The target is a barstar (barnase inhibitor) domain-containing protein from Bacillota.

Target sequence: MMRTYIIDGNKFSNIEGFFDEIDLIMIKGISFKTGHNLNAFRDILYGGFGCHEPGEPFVIKWLNYQKSRKELGDTLMLAIIDNIADHNDTGYDCKLELY

Starting minibinder sequence: SPPRRTEAELRALSERIGARHGLGGVLERIFAESTELVRRQPDVVNAVFNVKAELRPALRAAGLSPEDVRIVLQYLTALVKRALAEQ

Structure prediction before any mutation:
Amino acid sequence: MMRTYIIDGNKFSNIEGFFDEIDLIMIKGISFKTGHNLNAFRDILYGGFGCHEPGEPFVIKWLNYQKSRKELGDTLMLAIIDNIADHNDTGYDCKLELY
Amino acid sequence: SPPRRTEAELRALSERIGARHGLGGVLERIFAESTELVRRQPDVVNAVFNVKAELRPALRAAGLSPEDVRIVLQYLTALVKRALAEQ
Repeated sequence: MMRTYIIDGNKFSNIEGFFDEIDLIMIKGISFKTGHNLNAFRDILYGGFGCHEPGEPFVIKWLNYQKSRKELGDTLMLAIIDNIADHNDTGYDCKLELY
Repeated sequence: SPPRRTEAELRALSERIGARHGLGGVLERIFAESTELVRRQPDVVNAVFNVKAELRPALRAAGLSPEDVRIVLQYLTALVKRALAEQ
């Protein structure tokens, strides 16, 4: 029932591939190129890019999370998780599930 | 988009939040204990995520606003990042 985005770690192997995948899954249905950086990712998470609206609750399911952690490294992964998890109640309502 | 807050900025904000709620000592203990526990885990990222998920409702119950909780938990992540860099 709740809008769900699938980030599949088997579909990318580096940070540029991660952002390519985000463009594909979270702005699907709108022709839009994002800046490939964490600030742009934060803007996408706030919503308004055609997939979810600002304030709309959503779920992110990260499949093959351990592959992503190994390939992106702990520091970058922590920064990504901070963008997803730390904005609840202040910008967007997102539940993150790691598989 | 503006840059993320620095560790120093997060520390200052977290100290102000702690003082406002009478929780300065409690937060210092939470930060020290959580950082030590997390950096010993084989998956530090998952460990930080789980600790934050546990702390968030407790901090809200203690009266912190959602924004204050976000700042405090971001500071925890900054401390973990620094601890990992020192290893």

All structures and effects on binding described here are computed, and none has been tested by experiment.

The first step pairs p.Pro3Arg with p.Arg4Met in the binder's N-terminal loop, and the modelled interface improves. Arg4 forms a salt bridge with target Asp82 but also lies near the positive target Arg42. Methionine gives up the bridge, removes that repulsion and rests against target Leu38, which may be a worthwhile trade. The new Arg3 only grazes target Arg42, and binder Arg56 loses a hydrogen bond to the backbone of target Ala85. The swaps share the credit, and this design becomes the incumbent.

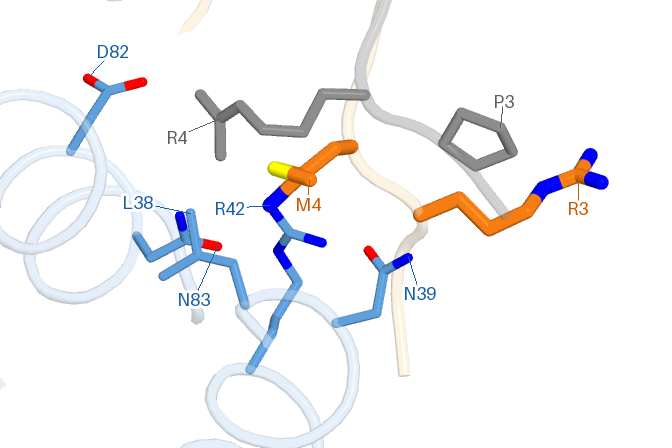
Swaps p.Arg4Met and p.Pro3Arg near target Leu38, Arg42 and Asp82, with old side chains gray, new ones orange and target residues blue. Here and below, any dashes link polar atoms that lie close in one sampled model; a bond that most other predictions lack is treated as absent in the text.

Combining p.Asp43Ser, p.Phe49Glu and p.Gln74Arg is computed to be strongly unfavorable, and no reliable binding pose emerges. In the incumbent, binder Asp43 hydrogen-bonds to target Tyr65 and Gln66 and pairs with target Arg69, while binder Phe49 lies against target Leu96. Removing one charge and putting another beside a hydrophobic residue could both be costly, but this step cannot separate them from the swap at 74.

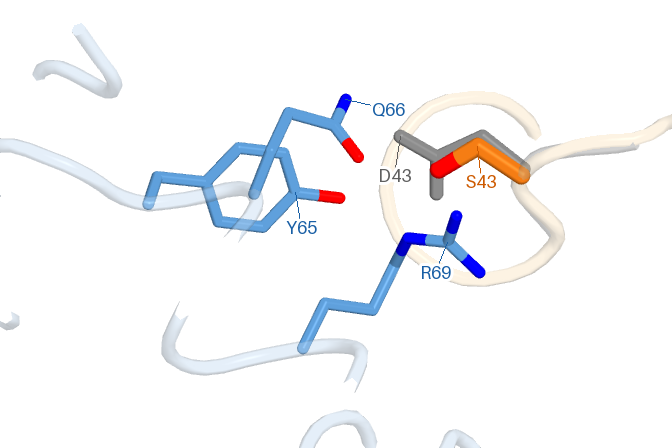
Swap p.Asp43Ser, laid onto the earlier design's pose, with target Tyr65, Gln66 and Arg69.

On its own, p.Asn46Leu in the binder's third helix is predicted to improve binding. Both residues hydrogen-bond through their backbone to target Tyr65, so the contacts do not explain the gain. Leucine's greater hydrophobicity or helix preference may contribute. The swap joins the incumbent.

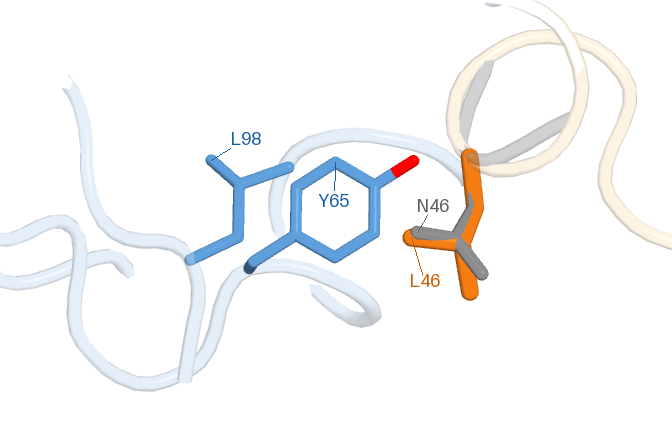
Swap p.Asn46Leu beside target Tyr65 and Leu98.

With p.Val45Tyr and p.Gln74Tyr, the modelled interface deteriorates sharply and the binder has no dependable placement. Binder Val45 nestles among target Tyr65, Arg69, Asp74, Met77 and Leu78, a site that may be too tight for an aromatic ring. Binder Gln74, which touches target Asp86, also grows bulkier, so the blame is uncertain.

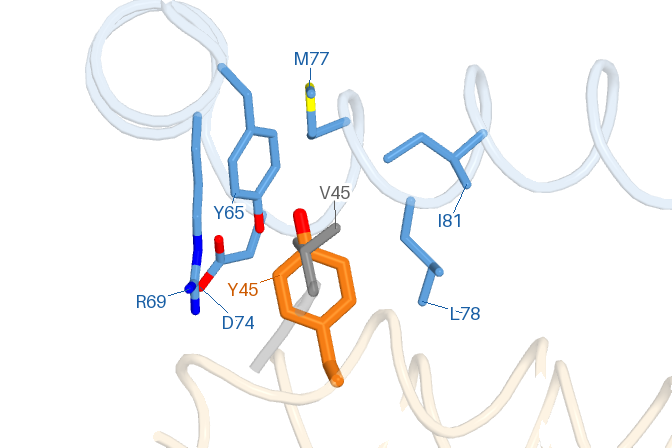
Swap p.Val45Tyr among target Tyr65, Arg69, Asp74, Met77 and Leu78.

The charge reversal p.Lys52Glu, in the third helix, is expected to hurt badly. Lys52 forms salt bridges with both target Asp82 and Asp86, whereas glutamate keeps no steady contact. Binder Arg56 also loses its bridge to Asp86. This acidic patch evidently favors a positive partner.

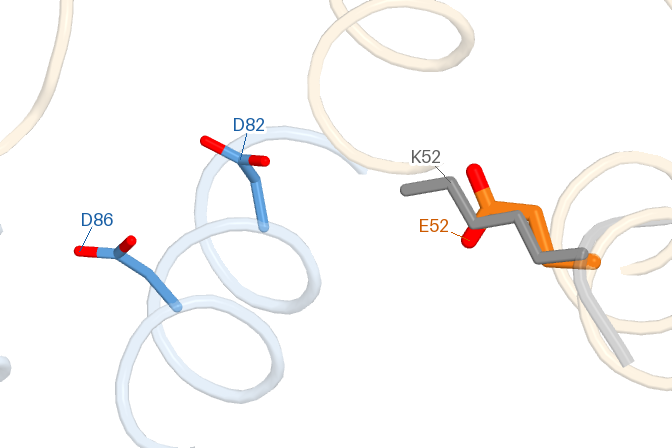
Swap p.Lys52Glu opposite target Asp82 and Asp86.

Next come p.Met4Gln and p.Leu23Phe, which leave predicted binding essentially unchanged. Binder residue 4 exchanges its contact with target Arg42 for a hydrogen bond to target Asn83, perhaps an even trade. Residue 23, in the second helix, makes no lasting target contact in either form. The incumbent stays.

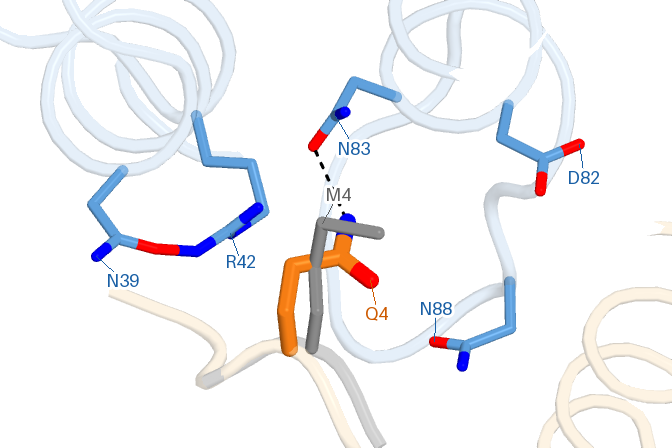
Swap p.Met4Gln near target Arg42 and Asn83.

Tried alone, p.Asp43Ser is predicted to impair binding severely, leaving no credible pose. Serine is shorter and neutral, so it cannot replace the salt bridge to target Arg69 and probably cannot reach both Tyr65 and Gln66. This loop swap would be enough to account for the earlier triple's result, which therefore says little about its other two swaps.

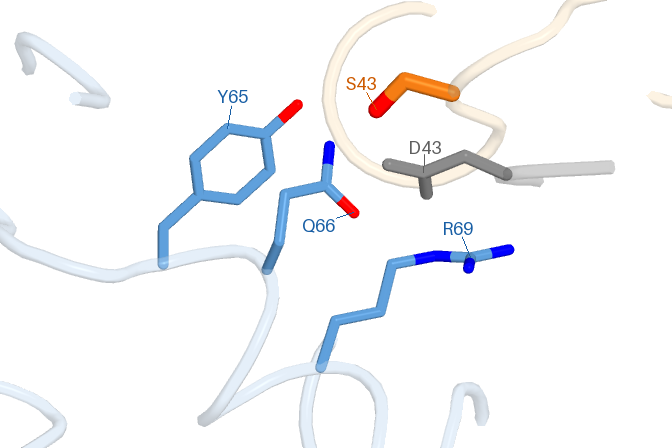
Swap p.Asp43Ser with target Tyr65, Gln66 and Arg69.

At the binder's N-terminus, p.Ser1Ala is computed to be about neutral. Serine hydrogen-bonds to the target's own Asp43. Alanine holds that residue through its backbone and lies against it and target Arg42, so the hydroxyl seems dispensable. The incumbent keeps its serine.

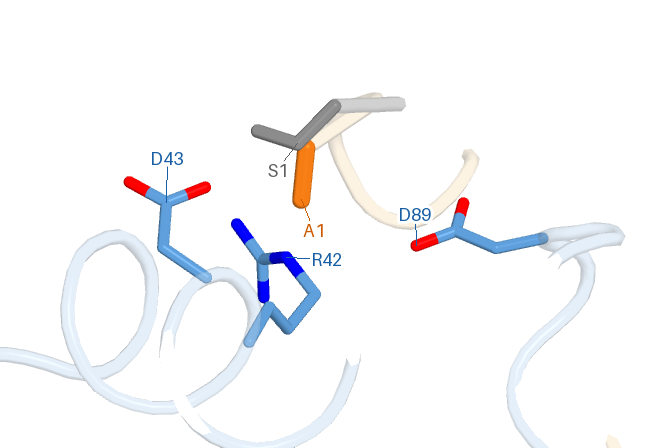
Swap p.Ser1Ala near target Arg42 and Asp43.

The trio p.Met4Leu, p.Val48Met and p.Leu84Asn is computed to be unfavorable and is set aside. Binder residue 4 still meets target Arg42, and residue 48 still meets target Leu78. Residue 84 goes from brushing target Asp74, Thr75 and Leu78 to brushing only Asp74. Such small differences do not clearly explain the loss.

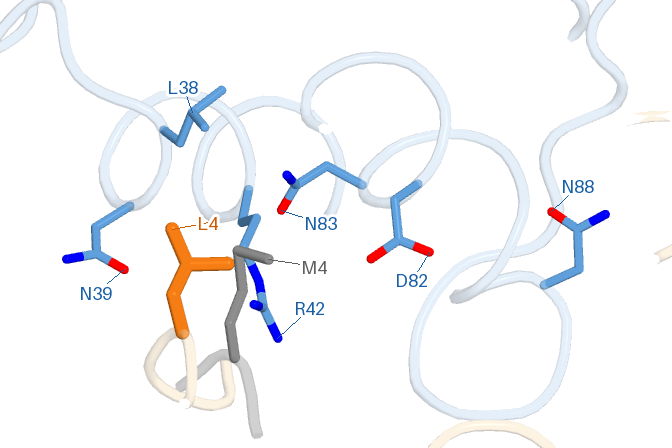
Swap p.Met4Leu near target Leu38 and Arg42.

Three tyrosines, p.Asp43Tyr, p.Val45Tyr and p.Leu84Tyr, make the modelled interface deteriorate drastically, with no trustworthy pose left. The binder loses the carboxylate that engages target Arg69 and probably crowds the site around target Met77 and Leu78. Either could suffice, so little is learned about the peripheral residue 84.

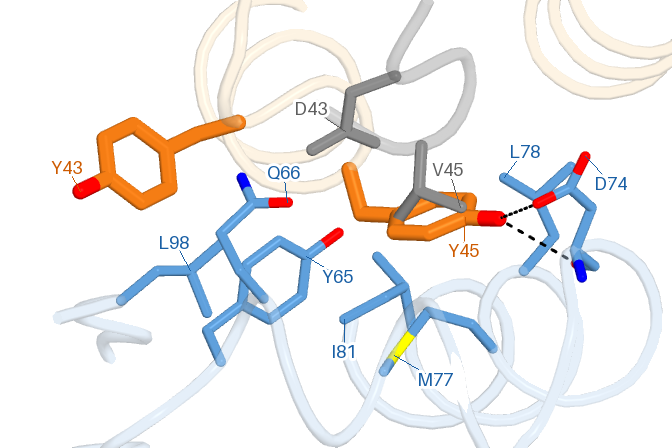
Swaps p.Val45Tyr and p.Asp43Tyr near target Tyr65, Gln66, Met77 and Leu78.

Introducing p.Pro2Trp with p.Lys52Phe is expected to hurt greatly, and the model cannot place the binder with confidence. Binder Pro2 makes a backbone hydrogen bond to target Arg42, which a bulky replacement might disturb. Phenylalanine at 52 cannot form salt bridges to target Asp82 and Asp86, a likely culprit given the earlier charge reversal, though it is not isolated here.

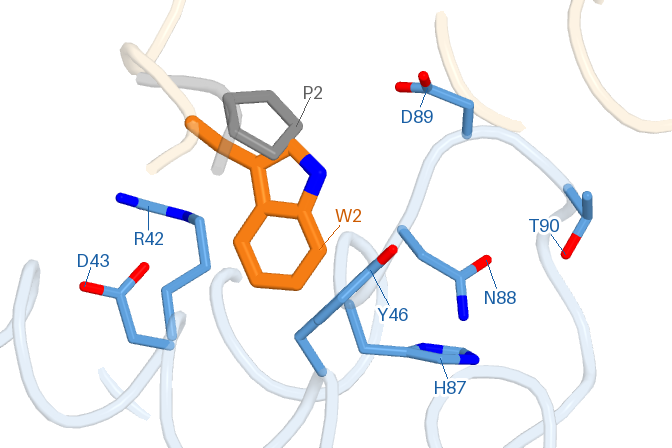
Swap p.Pro2Trp near target Arg42, Asp43 and Tyr46.

The pair p.Val45Phe and p.Leu84Phe is computed to be highly unfavorable, again without a settled pose. Binder Leu84 only skims the target, whereas Val45 is closely surrounded. Phenylalanine lacks tyrosine's hydroxyl, so the recurring trouble may be the bulk of a ring at 45, although each aromatic swap there has had company.

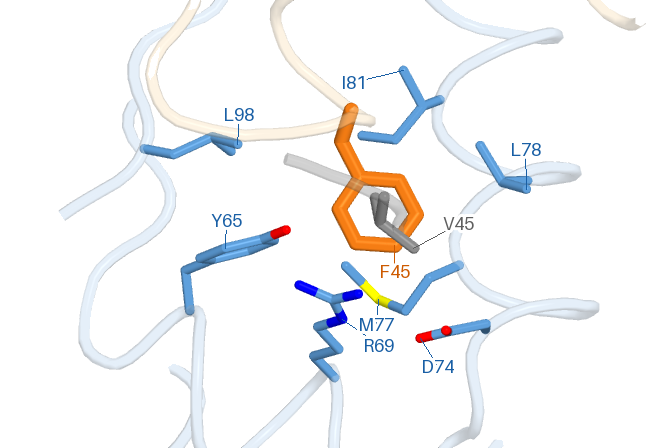
Swap p.Val45Phe among target Tyr65, Arg69, Met77 and Leu78.

Together, p.Arg5Ile and p.Arg70Lys are predicted to impair binding heavily, and no convincing pose is found. Binder Arg5 has no stable target contact, and Arg70, in the fourth helix, leans on target His87. Since lysine preserves that position's charge, the contacts offer little explanation for so large an effect.

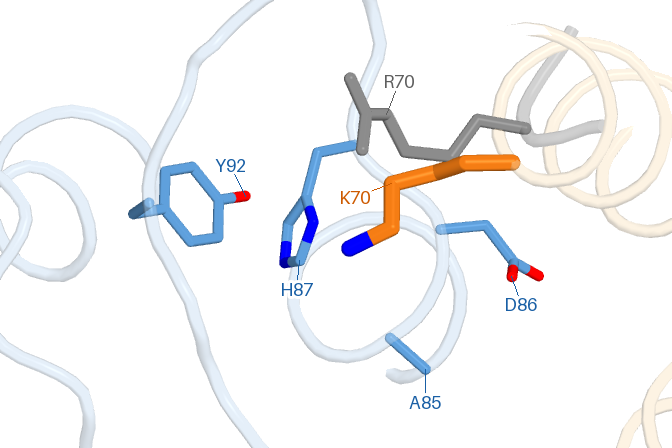
Swap p.Arg70Lys, laid onto the earlier design's pose, near target Asp86 and His87.

A step with p.Leu46Met, p.Glu67Met and p.Arg70Val is expected to help. Binder Met46 keeps the backbone hydrogen bond and adds close contact with target Tyr65 and Leu98. Met67 reaches target Asn88, where glutamate had no steady partner, and Val70 touches target Asp86, His87 and Asn88. Broader packing is a plausible reason, though no single swap can claim it, and arginine at 70 is evidently not required. All three enter the incumbent.

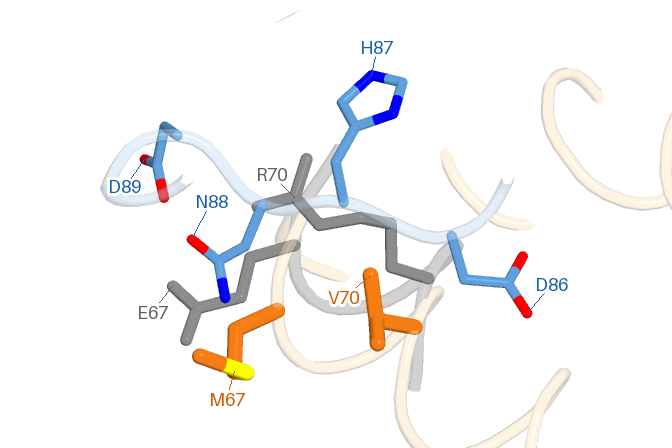
Swaps p.Arg70Val and p.Glu67Met along target Asp86, His87 and Asn88.

After p.Phe49Leu and p.Met67Gln, the modelled interface improves. Binder residue 49 moves from target Leu96 and Leu98 to Ile81, remaining in hydrophobic company, and residue 67 shifts from target Asn88 to Thr90. The binder's N-terminal loop gains hydrogen bonds from Ser1 to target Asp43 and from the Met4 backbone to target Asn39, while Pro2 settles against target Tyr46. Meanwhile, binder Met46 loses target Tyr65 and Val70 loses target Asp86. The gain may reflect a small reseating of the whole binder, and both swaps are carried forward.

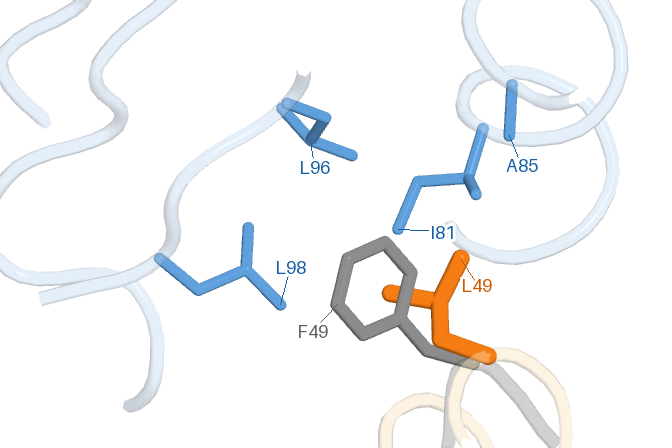
Swap p.Phe49Leu near target Ile81, Leu96 and Leu98.

Applying p.Pro2Arg, p.Asp43Tyr and p.Lys81Leu is computed to be very unfavorable, and the binder adopts a different pose. Binder residue 2 loses target Arg42 and Tyr46, and residue 43 loses Tyr65, Gln66 and Arg69. Leu81 touches target Leu78 and Ile81 where lysine touched Thr75 and Leu78, but in a shifted complex this says little about leucine's merits. Losing the aspartate is again a likely cause.

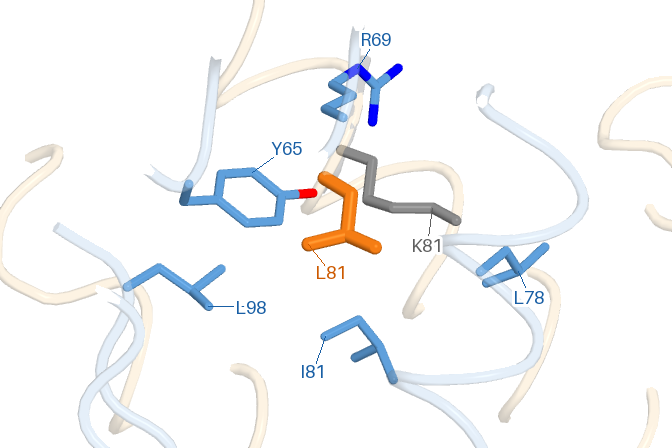
Swap p.Lys81Leu, with the old binder laid onto the new pose, near target Leu78 and Ile81.

The single swap p.Val45Asp is predicted to impair binding profoundly, and no reliable pose survives. Aspartate is close to valine in size, so bulk is an unlikely explanation this time. It would probably bury a charge against target Met77 and Leu78 and near the acidic Asp74, a cost that target Arg69 apparently cannot offset.

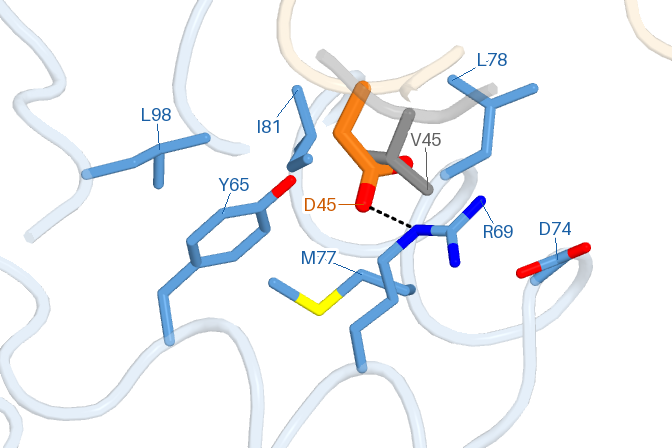
Swap p.Val45Asp among target Arg69, Asp74, Met77 and Leu78.

The modelled interface deteriorates with p.Met4Ile and p.Gln74Asp, so the incumbent stands. Binder Ile4 retains target Leu38 and the backbone bond to Asn39, but trades packing against Arg42 for Asn39. Binder Gln74 hydrogen-bonds to the backbone of target Asp82, whereas aspartate sets a like charge beside that residue. Binder Val70 and Leu73 also lose target His87 and Asp86, respectively. Repulsion is a plausible cause, though the swaps are not separated.

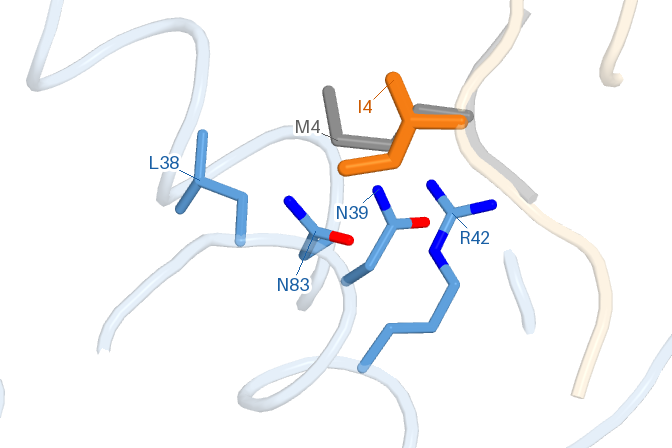
Swap p.Met4Ile near target Leu38, Asn39 and Arg42.

Making p.Arg3Thr and p.Lys81Arg together is expected to hurt, and neither is kept. Binder Arg81 adds a hydrogen bond to the backbone of target Thr75 and a contact with Ala79, and Pro2 gains packing against target Arg42. However, Thr3 only grazes target Asn39, where arginine rested, and binder Gln74 loses its bond to target Asp82. The losses seem to outweigh the additions.

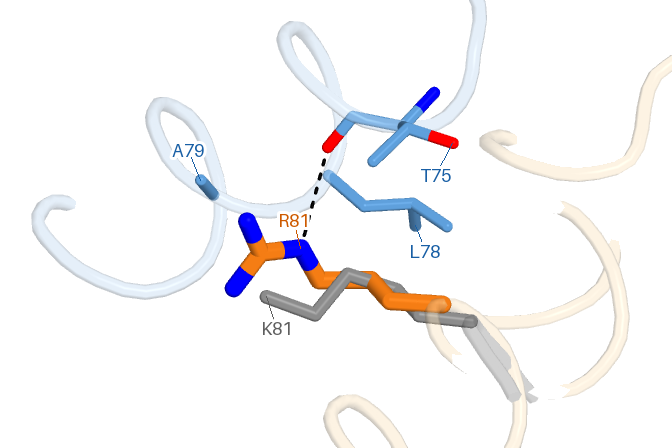
Swap p.Lys81Arg beside target Thr75, Leu78 and Ala79.

The best design overall carries p.Pro3Arg, p.Arg4Met, p.Asn46Met, p.Phe49Leu, p.Glu67Gln and p.Arg70Val. It has a confidently modelled interface and is predicted to bind far better than the starting design.

Final sequence: SPRMRTEAELRALSERIGARHGLGGVLERIFAESTELVRRQPDVVMAVLNVKAELRPALRAAGLSPQDVVIVLQYLTALVKRALAEQ

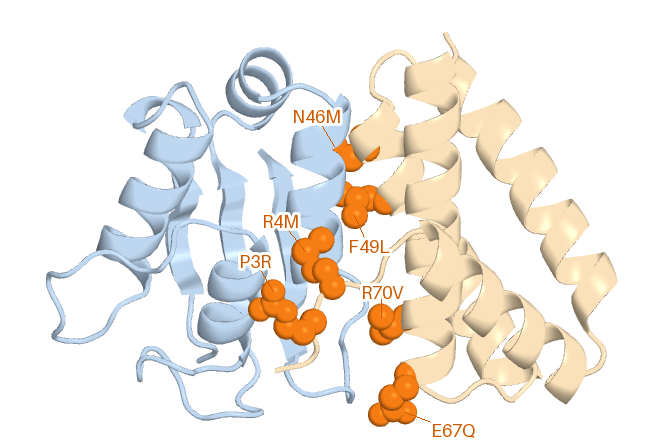
The final complex, with the target pale blue, the binder pale orange and side chains that differ from the start as orange spheres.

For this target, the predictions favor three binder anchors, each supported by a single swap: an aspartate at 43 for target Tyr65, Gln66 and Arg69, a small hydrophobic valine at 45 beside target Met77 and Leu78, and a positive lysine at 52 for target Asp82 and Asp86, backed by binder Arg56. Around them, the favored designs have hydrophobic residues at 46, 48 and 49, facing target Leu98, Leu78 and Ile81. With less certainty, they favor a long, uncharged methionine or glutamine at 4 near target Arg42, glutamine at 67 and valine at 70 along the target loop from His87 to Thr90, and glutamine at 74 against target Asp82. The changes to avoid are removing the carboxylate at 43, placing a negative charge or probably an aromatic ring at 45, and bringing acidic side chains toward the target's Asp82 and Asp86.